The target is a YhaV family toxin from a type II toxin-antitoxin system of a Microbacteriaceae bacterium, and the binder is a nanobody.

Target sequence: MSSKDWFLLGHYEFLTQLEKYREANREVKQKIGADSIHTKQAQRLKALTLAVWTKIPSNPSNSEFRLGNALGKEHTHWFRDKFLQQYRVFFRYSTKSEIIAYGWVNDEESLRDYGSKTDAYLVFRKMLESGRVPNDWDELIAESKRLS

Starting nanobody: QVQLQESGGGLVQAGGSLRLSCAASERTFSKMIVGWFRQGPGKEREFAAAIPSFPPLTYYADSVKGRFTISRDNDKNTVYLQMNSLKPDDTAVYYCAAVKETFIAGIFQPESYEYWGQGTQVTVSS

This is the structural model for those sequences.
């Protein structure tokens, strides 16, 4: 079991989605108070938080994160964790630099749905193809900020 | 409000060494990204080195890599720039700058830094 500490970075596109998750949670908490912990919004934020700050950093090379050619053969350095059936957070890591960089996480507009034009894997692949999320490591890191 | 004070500049012969210091009294400085920029005669201000608040991540301009070393002493609330093998082209006013957070690309850009020192002159003679 590795005890390596990782520097966690989030690309701008990931940070945008994280804020959407957080804002949705704040809205339900404001509306219904403590009972909001049972809502979809609270549960997905909790699951995303666990994946990003605990599960992935504990072992980013775990085979469960591998994608094979799901994003196309030119994008095989990307990994993802699955949570709550249809949500995916996509990341890369570098053992040399000790960095994990999160590229994007889907939301209700792009849930996992095989064959769908709005499927999370298809959406993220198009982001990589367009350069909206850089596939090049140095470009990805340059557009990223350290997660707090 | 963070106030930065540089020191350690001066005149040195080529091949020599100097150590610059950037000190602040505010304890938040220990958690900030700190960079050194320099401005030579008739030139634009350019990036030299930076140290985020978390070692071992340090950044250097290609022109100084291998010769300059940036370090931090949180007990003294001070960042150092050790400059070895100095060349006449290193002659410049050196500025310390700090910011709480920025994107990685911003570390290299003067515009990303919120607080600036007054500068210290380094002159390298042939």
């Amino acid at each position: 079991m590795s005890s390596k500490d990782w520097f966690l970075l989030g690309h701008y596109e990931f940070l945008t989605q994280l804020e959407k998750y957080r804002e949705a949670n704040r809205e339900v908490k404001q509306k219904i108070g403590a009972d909001s912990i049972h809502t979809k919004q609270a549960q997905r934020l909790k699951a995303l938080t666990l994946a990003v700050w605990t599960k992935i950093p504990s072992n980013p090379s775990n085979s469960e994160f591998r994608l094979g050619n799901a994003l196309g053969k030119e994008h095989t350095h990307w990994f993802r964790d699955k949570f709550l059936q249809q949500y995916r957070v996509f990341f890369r890591y570098s053992t040399k630099s000790e960095i994990i960089a999160y590229g994007w996480v889907n939301d209700e507009e792009s849930l996992r749905d095989y064959g769908s034009k709005t499927d999370a894997y298809l959406v993220f692949r198009k982001m990589l193809e367009s350069g909206r999320v850089p596939n090049d490591w140095d470009e990805l890191i340059a557009e990223s900020k350290r997660l707090s | 409000q963070v106030q930065l004070q540089e020191s350690g500049g001066g005149l040195v012969q080529a091949g020599g060494s100097l150590r610059l210091s950037c000190a602040a009294s505010e304890r938040t400085f220990s958690k900030m990204i700190v960079g050194w920029f320099r401005q030579g005669p008739g030139k634009e201000r350019e990036f030299a080195a930076a140290i985020p608040s978390f070692p071992p991540l340090t950044y250097y301009a290609d022109s100084v890599k291998g010769r300059f070393t940036i370090s931090r002493d949180n007990d003294k609330n001070t960042v150092y720039l050790q400059m070895n093998s100095l060349k006449p082209d290193d002659t410049a006013v050196y500025y310390c700058a700090a910011v709480k957070e920025t994107f990685i690309a911003g570390i290299f850009q003067p515009e990303s830094y919120e607080y600036w020192g007054q500068g210290t002159q380094v002159t390298v003679s042939s």

Numbering runs sequentially along each chain, not by an antibody scheme. The site on the target includes strand residues F7 and I99, loop residue S97, helix residues Y12 and L15, and the stretch from I141 to R146, where a helix gives way to a strand. The nanobody meets it with CDR2 and CDR3. All structures and binding effects here are computed, not measured.

## Step 1: F54I

Binder F54, in CDR2, rests against target F7 and R146. With F54I, the nanobody ends up binding better in the prediction, and this becomes the working design. Isoleucine keeps target F7 and reaches L9 and I99, so it probably suits this hydrophobic patch better than the ring. Binder S53 and I104 also gain backbone hydrogen bonds to target R146 and A142, respectively.

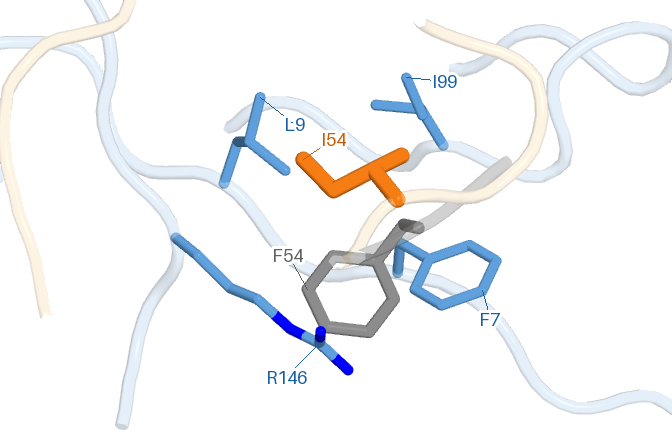
F54I beside target F7, L9, I99 and R146, with the old side chain gray, the new one orange and target residues blue. Dashes in these pictures mark polar contacts in a single prediction; the text counts only contacts that most of the models share.

## Step 2: I54P

Binder I54 now sits against target F7, L9 and I99. There is reason to expect that I54P makes binding much weaker. No reliable pose emerges. A third consecutive proline, ahead of binder P55 and P56, may constrain the loop too tightly.

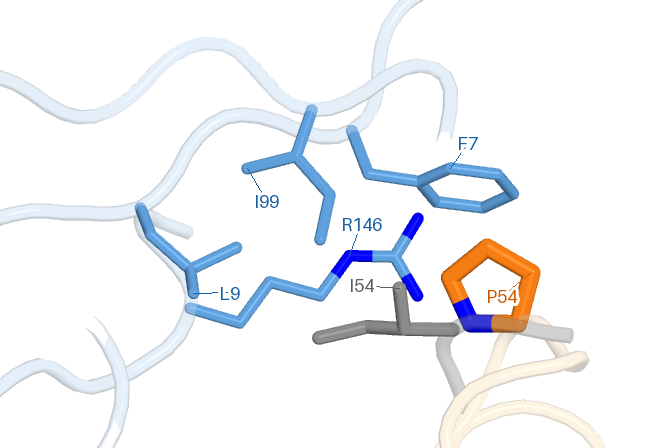
I54P laid onto the earlier pose, near target F7, L9 and I99.

## Step 3: I54L

Consider I54L, facing the same patch of target F7, L9 and I99. Predicted affinity falls far below the working design's, and the placement becomes uncertain. The contacts don't explain so large a loss from an isomer, but hydrophobicity alone seems insufficient here.

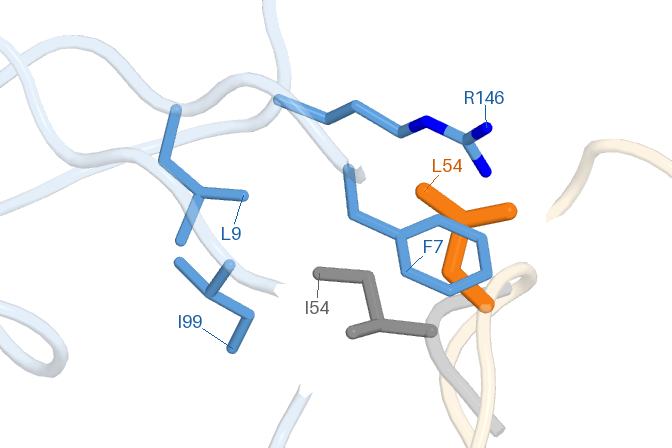
I54L laid onto the earlier pose, near target F7, L9 and I99.

## Step 4: E101D and A105R

In CDR3, binder E101 forms a salt bridge with target K145, while A105 touches target A142 and hydrogen-bonds to its backbone. With E101D and A105R together, predicted binding improves, and both are kept. D101 retains the bridge and lies against K145, and R105 adds a bridge to target E143, though binder I104 loses its bond to A142. Charge pairing plausibly helps, but neither swap is tested alone.

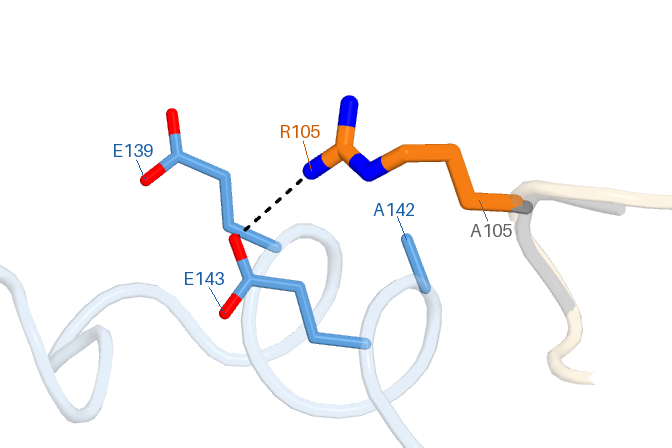
A105R beside target E139, A142 and E143.

## Step 5: P56T and Y59W

In CDR2, binder P56 touches target S97, and Y59 grazes target I141. With P56T and Y59W, the nanobody ends up with worse predicted binding. T56 gains a hydrogen bond to the S97 backbone, while W59 finds no lasting contact. The new bond may not repay the loss of proline's rigidity or of the tyrosine.

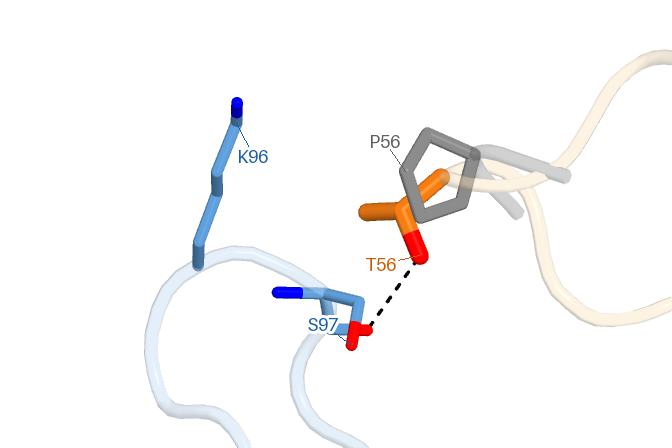
P56T beside target K96 and S97.

## Step 6: D101G and T102D

Binder D101 pairs with target K145, and T102 brushes target S144 and K145. We can expect D101G with T102D to weaken binding greatly. The complex has no dependable pose. Moving the acid one position along apparently cannot replace the bridge, though glycine may also loosen the loop.

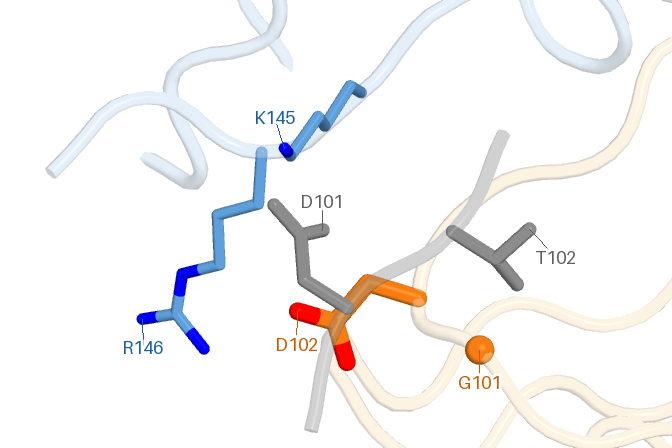
D101G and T102D near target K145 and R146.

## Step 7: P56R and R105Y

Consider P56R with R105Y, where the proline touches target S97 and the arginine bridges to target E143. Predicted affinity is lowered. R56 still meets S97, and Y105 keeps the backbone bond to target A142 but lies against E143 without a charge to offer. Losing that pairing or the proline could be responsible.

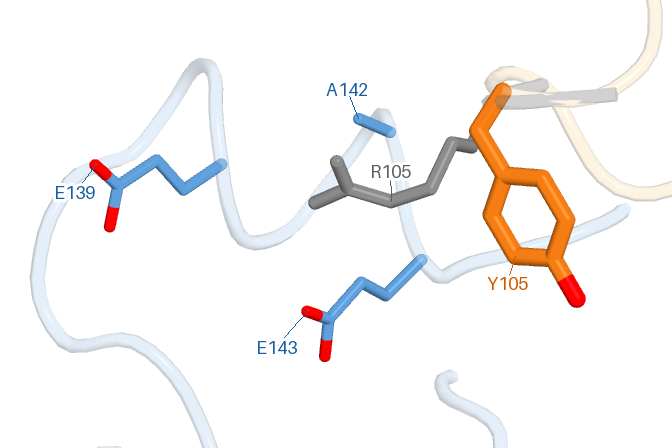
R105Y beside target E139, A142 and E143.

## Step 8: I54Y and I104R

Binder I54 contacts target F7, L9, I99 and R146, while I104 covers target I141 and A142 and pairs with the S144 backbone. Under I54Y and I104R, predicted binding worsens sharply, leaving no trustworthy pose. Both put larger, more polar groups against mostly nonpolar surface, so either could be the cause.

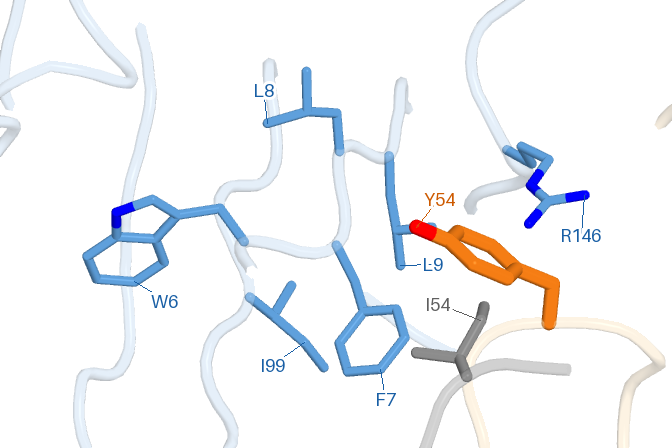
I54Y near target F7, L9, I99 and R146.

## Step 9: P56R and Y59D

Binder P56 and Y59 still lie by target S97 and I141, respectively. As for P56R with Y59D, the nanobody is predicted to bind far worse and cannot be placed with confidence. P56R kept a pose in step 7, so suspicion falls on the aspartate beside nonpolar I141, without proving it responsible.

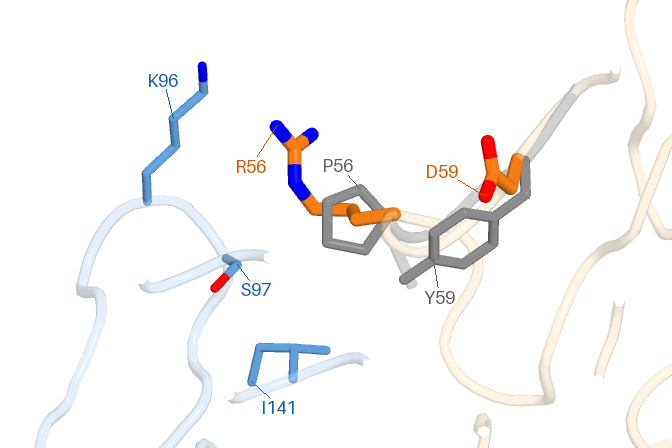
P56R and Y59D laid onto the earlier pose, near target K96, S97 and I141.

## Step 10: I33N, V34T, I54G and T102V

Binder I33 and V34, in CDR1, make no regular target contact. I54 occupies the patch around target F7, and T102 skims target S144 and K145. There is reason to expect that I33N, V34T, I54G and T102V together strengthen binding, and all enter the working design.

N33 and T34 remain off the interface, and V102 is still peripheral. G54 only grazes target F7 and R146, and binder S53 loses its bond to R146, but binder P55 now meets target I99 and P56 meets F7. Glycine may let the prolines settle onto the patch, though no single swap can take the credit.

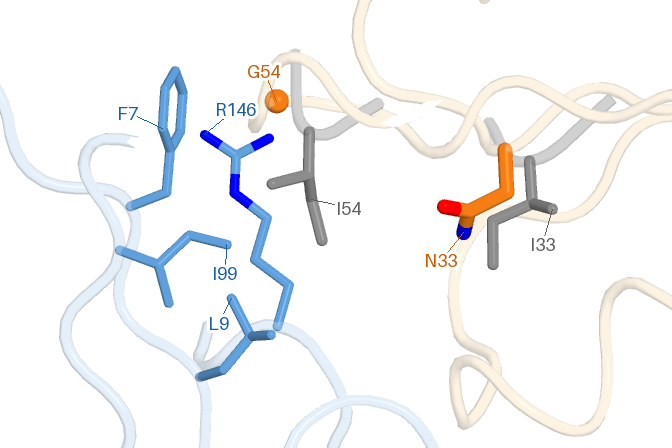
I54G and I33N, shown with target F7, L9, I99 and R146.

## Step 11: F103R

Consider F103R, which replaces a CDR3 ring nestled among target Y12, L15, E143, S144 and K145. Predicted affinity drops steeply, and no convincing pose remains. Arginine probably brings charge into a pocket that suits a nonpolar ring.

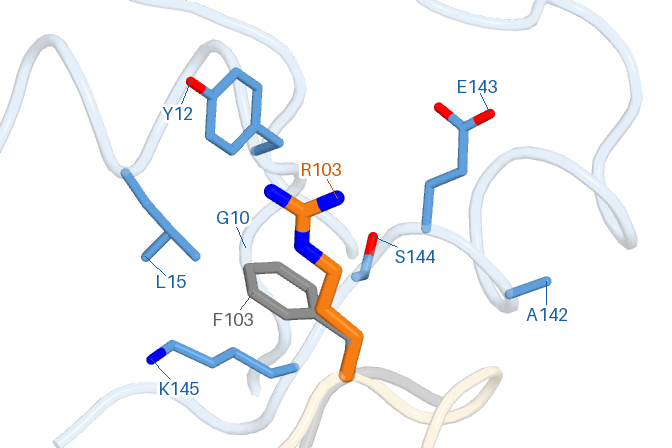
F103R near target Y12, L15, E143, S144 and K145.

## Step 12: G54F and R105G

Binder G54 lightly touches target F7 and R146, while R105 lies along target A142 and bridges to E143. With G54F and R105G, modelled binding worsens. F54 contacts target F7, L9 and R146, whereas G105 keeps only the backbone bond to A142. The ring may hinder the loop's fit, or the arginine may be missed.

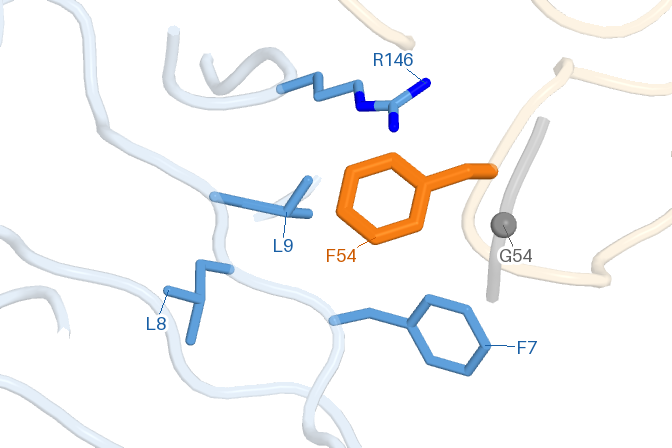
G54F beside target F7, L9 and R146.

## Step 13: L57R

Binder L57, in CDR2, leans on target I99. With L57R, the nanobody ends up binding far worse in the model. R57 leaves I99 and only brushes target D138. Binder R105 gains a salt bridge to target E139, but that seemingly cannot offset the lost hydrophobic contact.

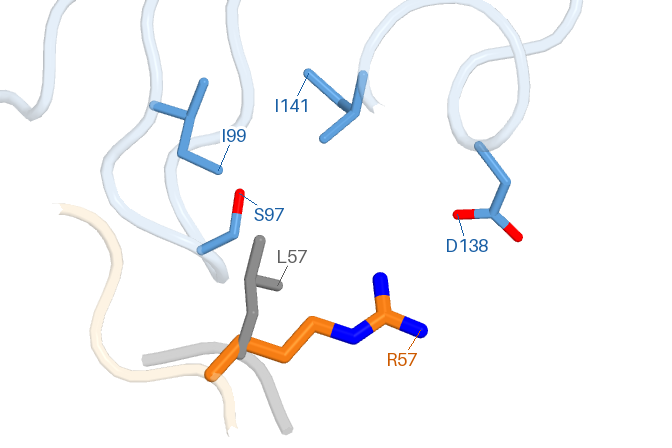
L57R near target S97, I99, D138 and I141.

## Step 14: P55F and V102Y

Binder P55 rests on target F7 and I99, and V102 sits at the edge of target S144 and K145. Binding is expected to be much weaker with P55F and V102Y, and the pose is unresolved. Either ring may be too bulky, and removing the proline could reshape CDR2.

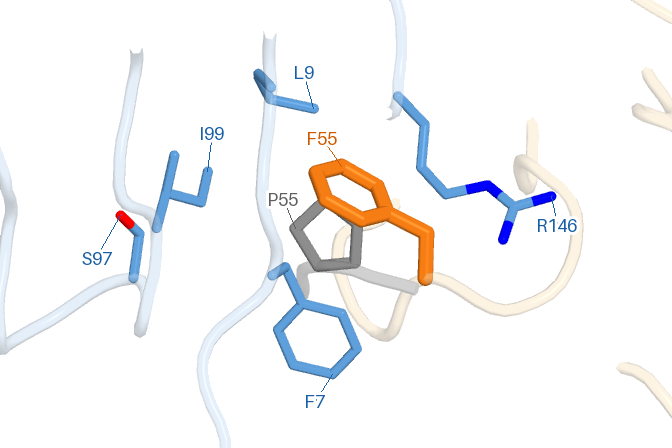
P55F near target F7, L9, I99 and R146.

## Step 15: I107M

Consider I107M, at a CDR3 position with no consistent target contact. Predicted affinity rises greatly, and the swap joins the working design. Methionine also stays off the target, so the contacts don't explain the gain. Better packing within the nanobody is one possibility.

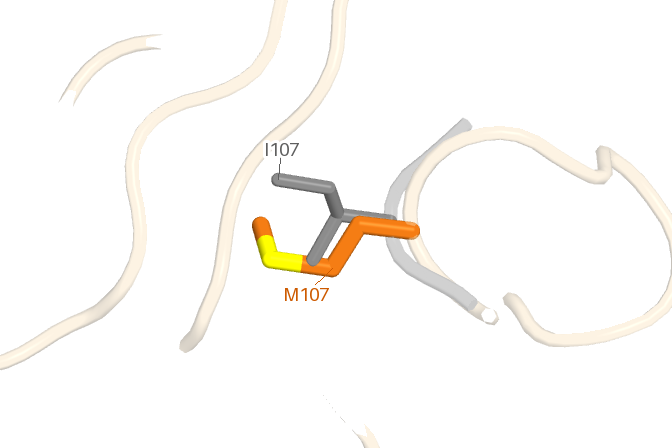
I107M, with no target residue close enough to draw.

## Step 16: Y59S

Binder Y59 makes only glancing contact with target I141. With Y59S, predicted binding worsens. Serine loses that touch, although binder S53 gains a hydrogen bond to target R146 and R105 a bridge to target E139. Since the designs with tryptophan or aspartate here also fell back, tyrosine may support the local structure.

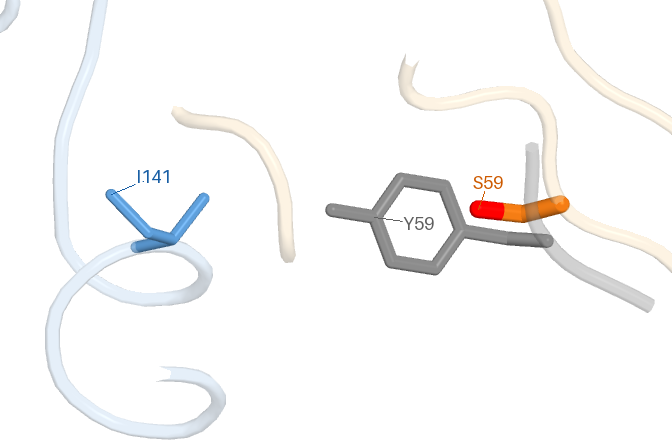
Y59S near target I141.

## Step 17: F103S

Binder F103 still fills the pocket by target Y12 and L15. As for F103S, the nanobody ends up with far worse predicted binding. Serine loses both residues and just skims target A142, S144 and K145. Together with F103R, this suggests the pocket needs nonpolar bulk.

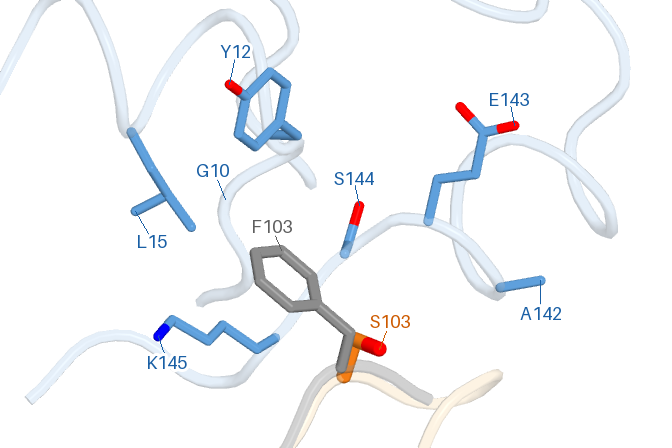
F103S near target Y12, L15, A142, S144 and K145.

## What the target wants

The best design is the one from step 15, predicted to bind far better than the start, with a confidently modelled interface. It carries I33N, V34T, F54G, E101D, T102V, A105R and I107M.

Final nanobody: QVQLQESGGGLVQAGGSLRLSCAASERTFSKMNTGWFRQGPGKEREFAAAIPSGPPLTYYADSVKGRFTISRDNDKNTVYLQMNSLKPDDTAVYYCAAVKDVFIRGMFQPESYEYWGQGTQVTVSS

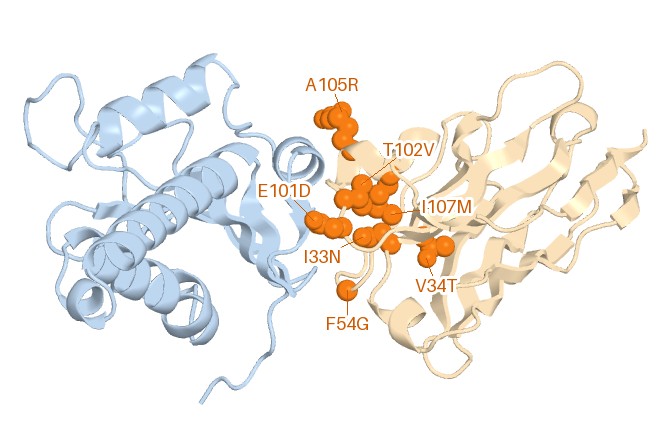
The final complex, with the target pale blue, the binder pale orange and side chains that differ from the start as orange spheres.

In CDR3, the predictions favor phenylalanine at 103 against target Y12 and L15, isoleucine at 104 over target I141 and A142, and an acid at 101 facing target K145. Binder 104 and 105 also pair with the backbone of target S144 and A142. Arginine is favored at 105, though never tested alone, and its bridge to target E143 is absent from the final model. Methionine at 107 seems to help indirectly.

In CDR2, they favor binder P55, P56 and L57 covering the patch around target F7 and I99, with Y59 retained. Position 54 is sensitive: isoleucine serves, as does glycine with its accompanying swaps, while leucine and proline fare badly. Above all, the predictions argue against trading the nonpolar contacts at binder 57 and 103 for charged or polar side chains, and extra polar bonds elsewhere do not reliably repay lost packing.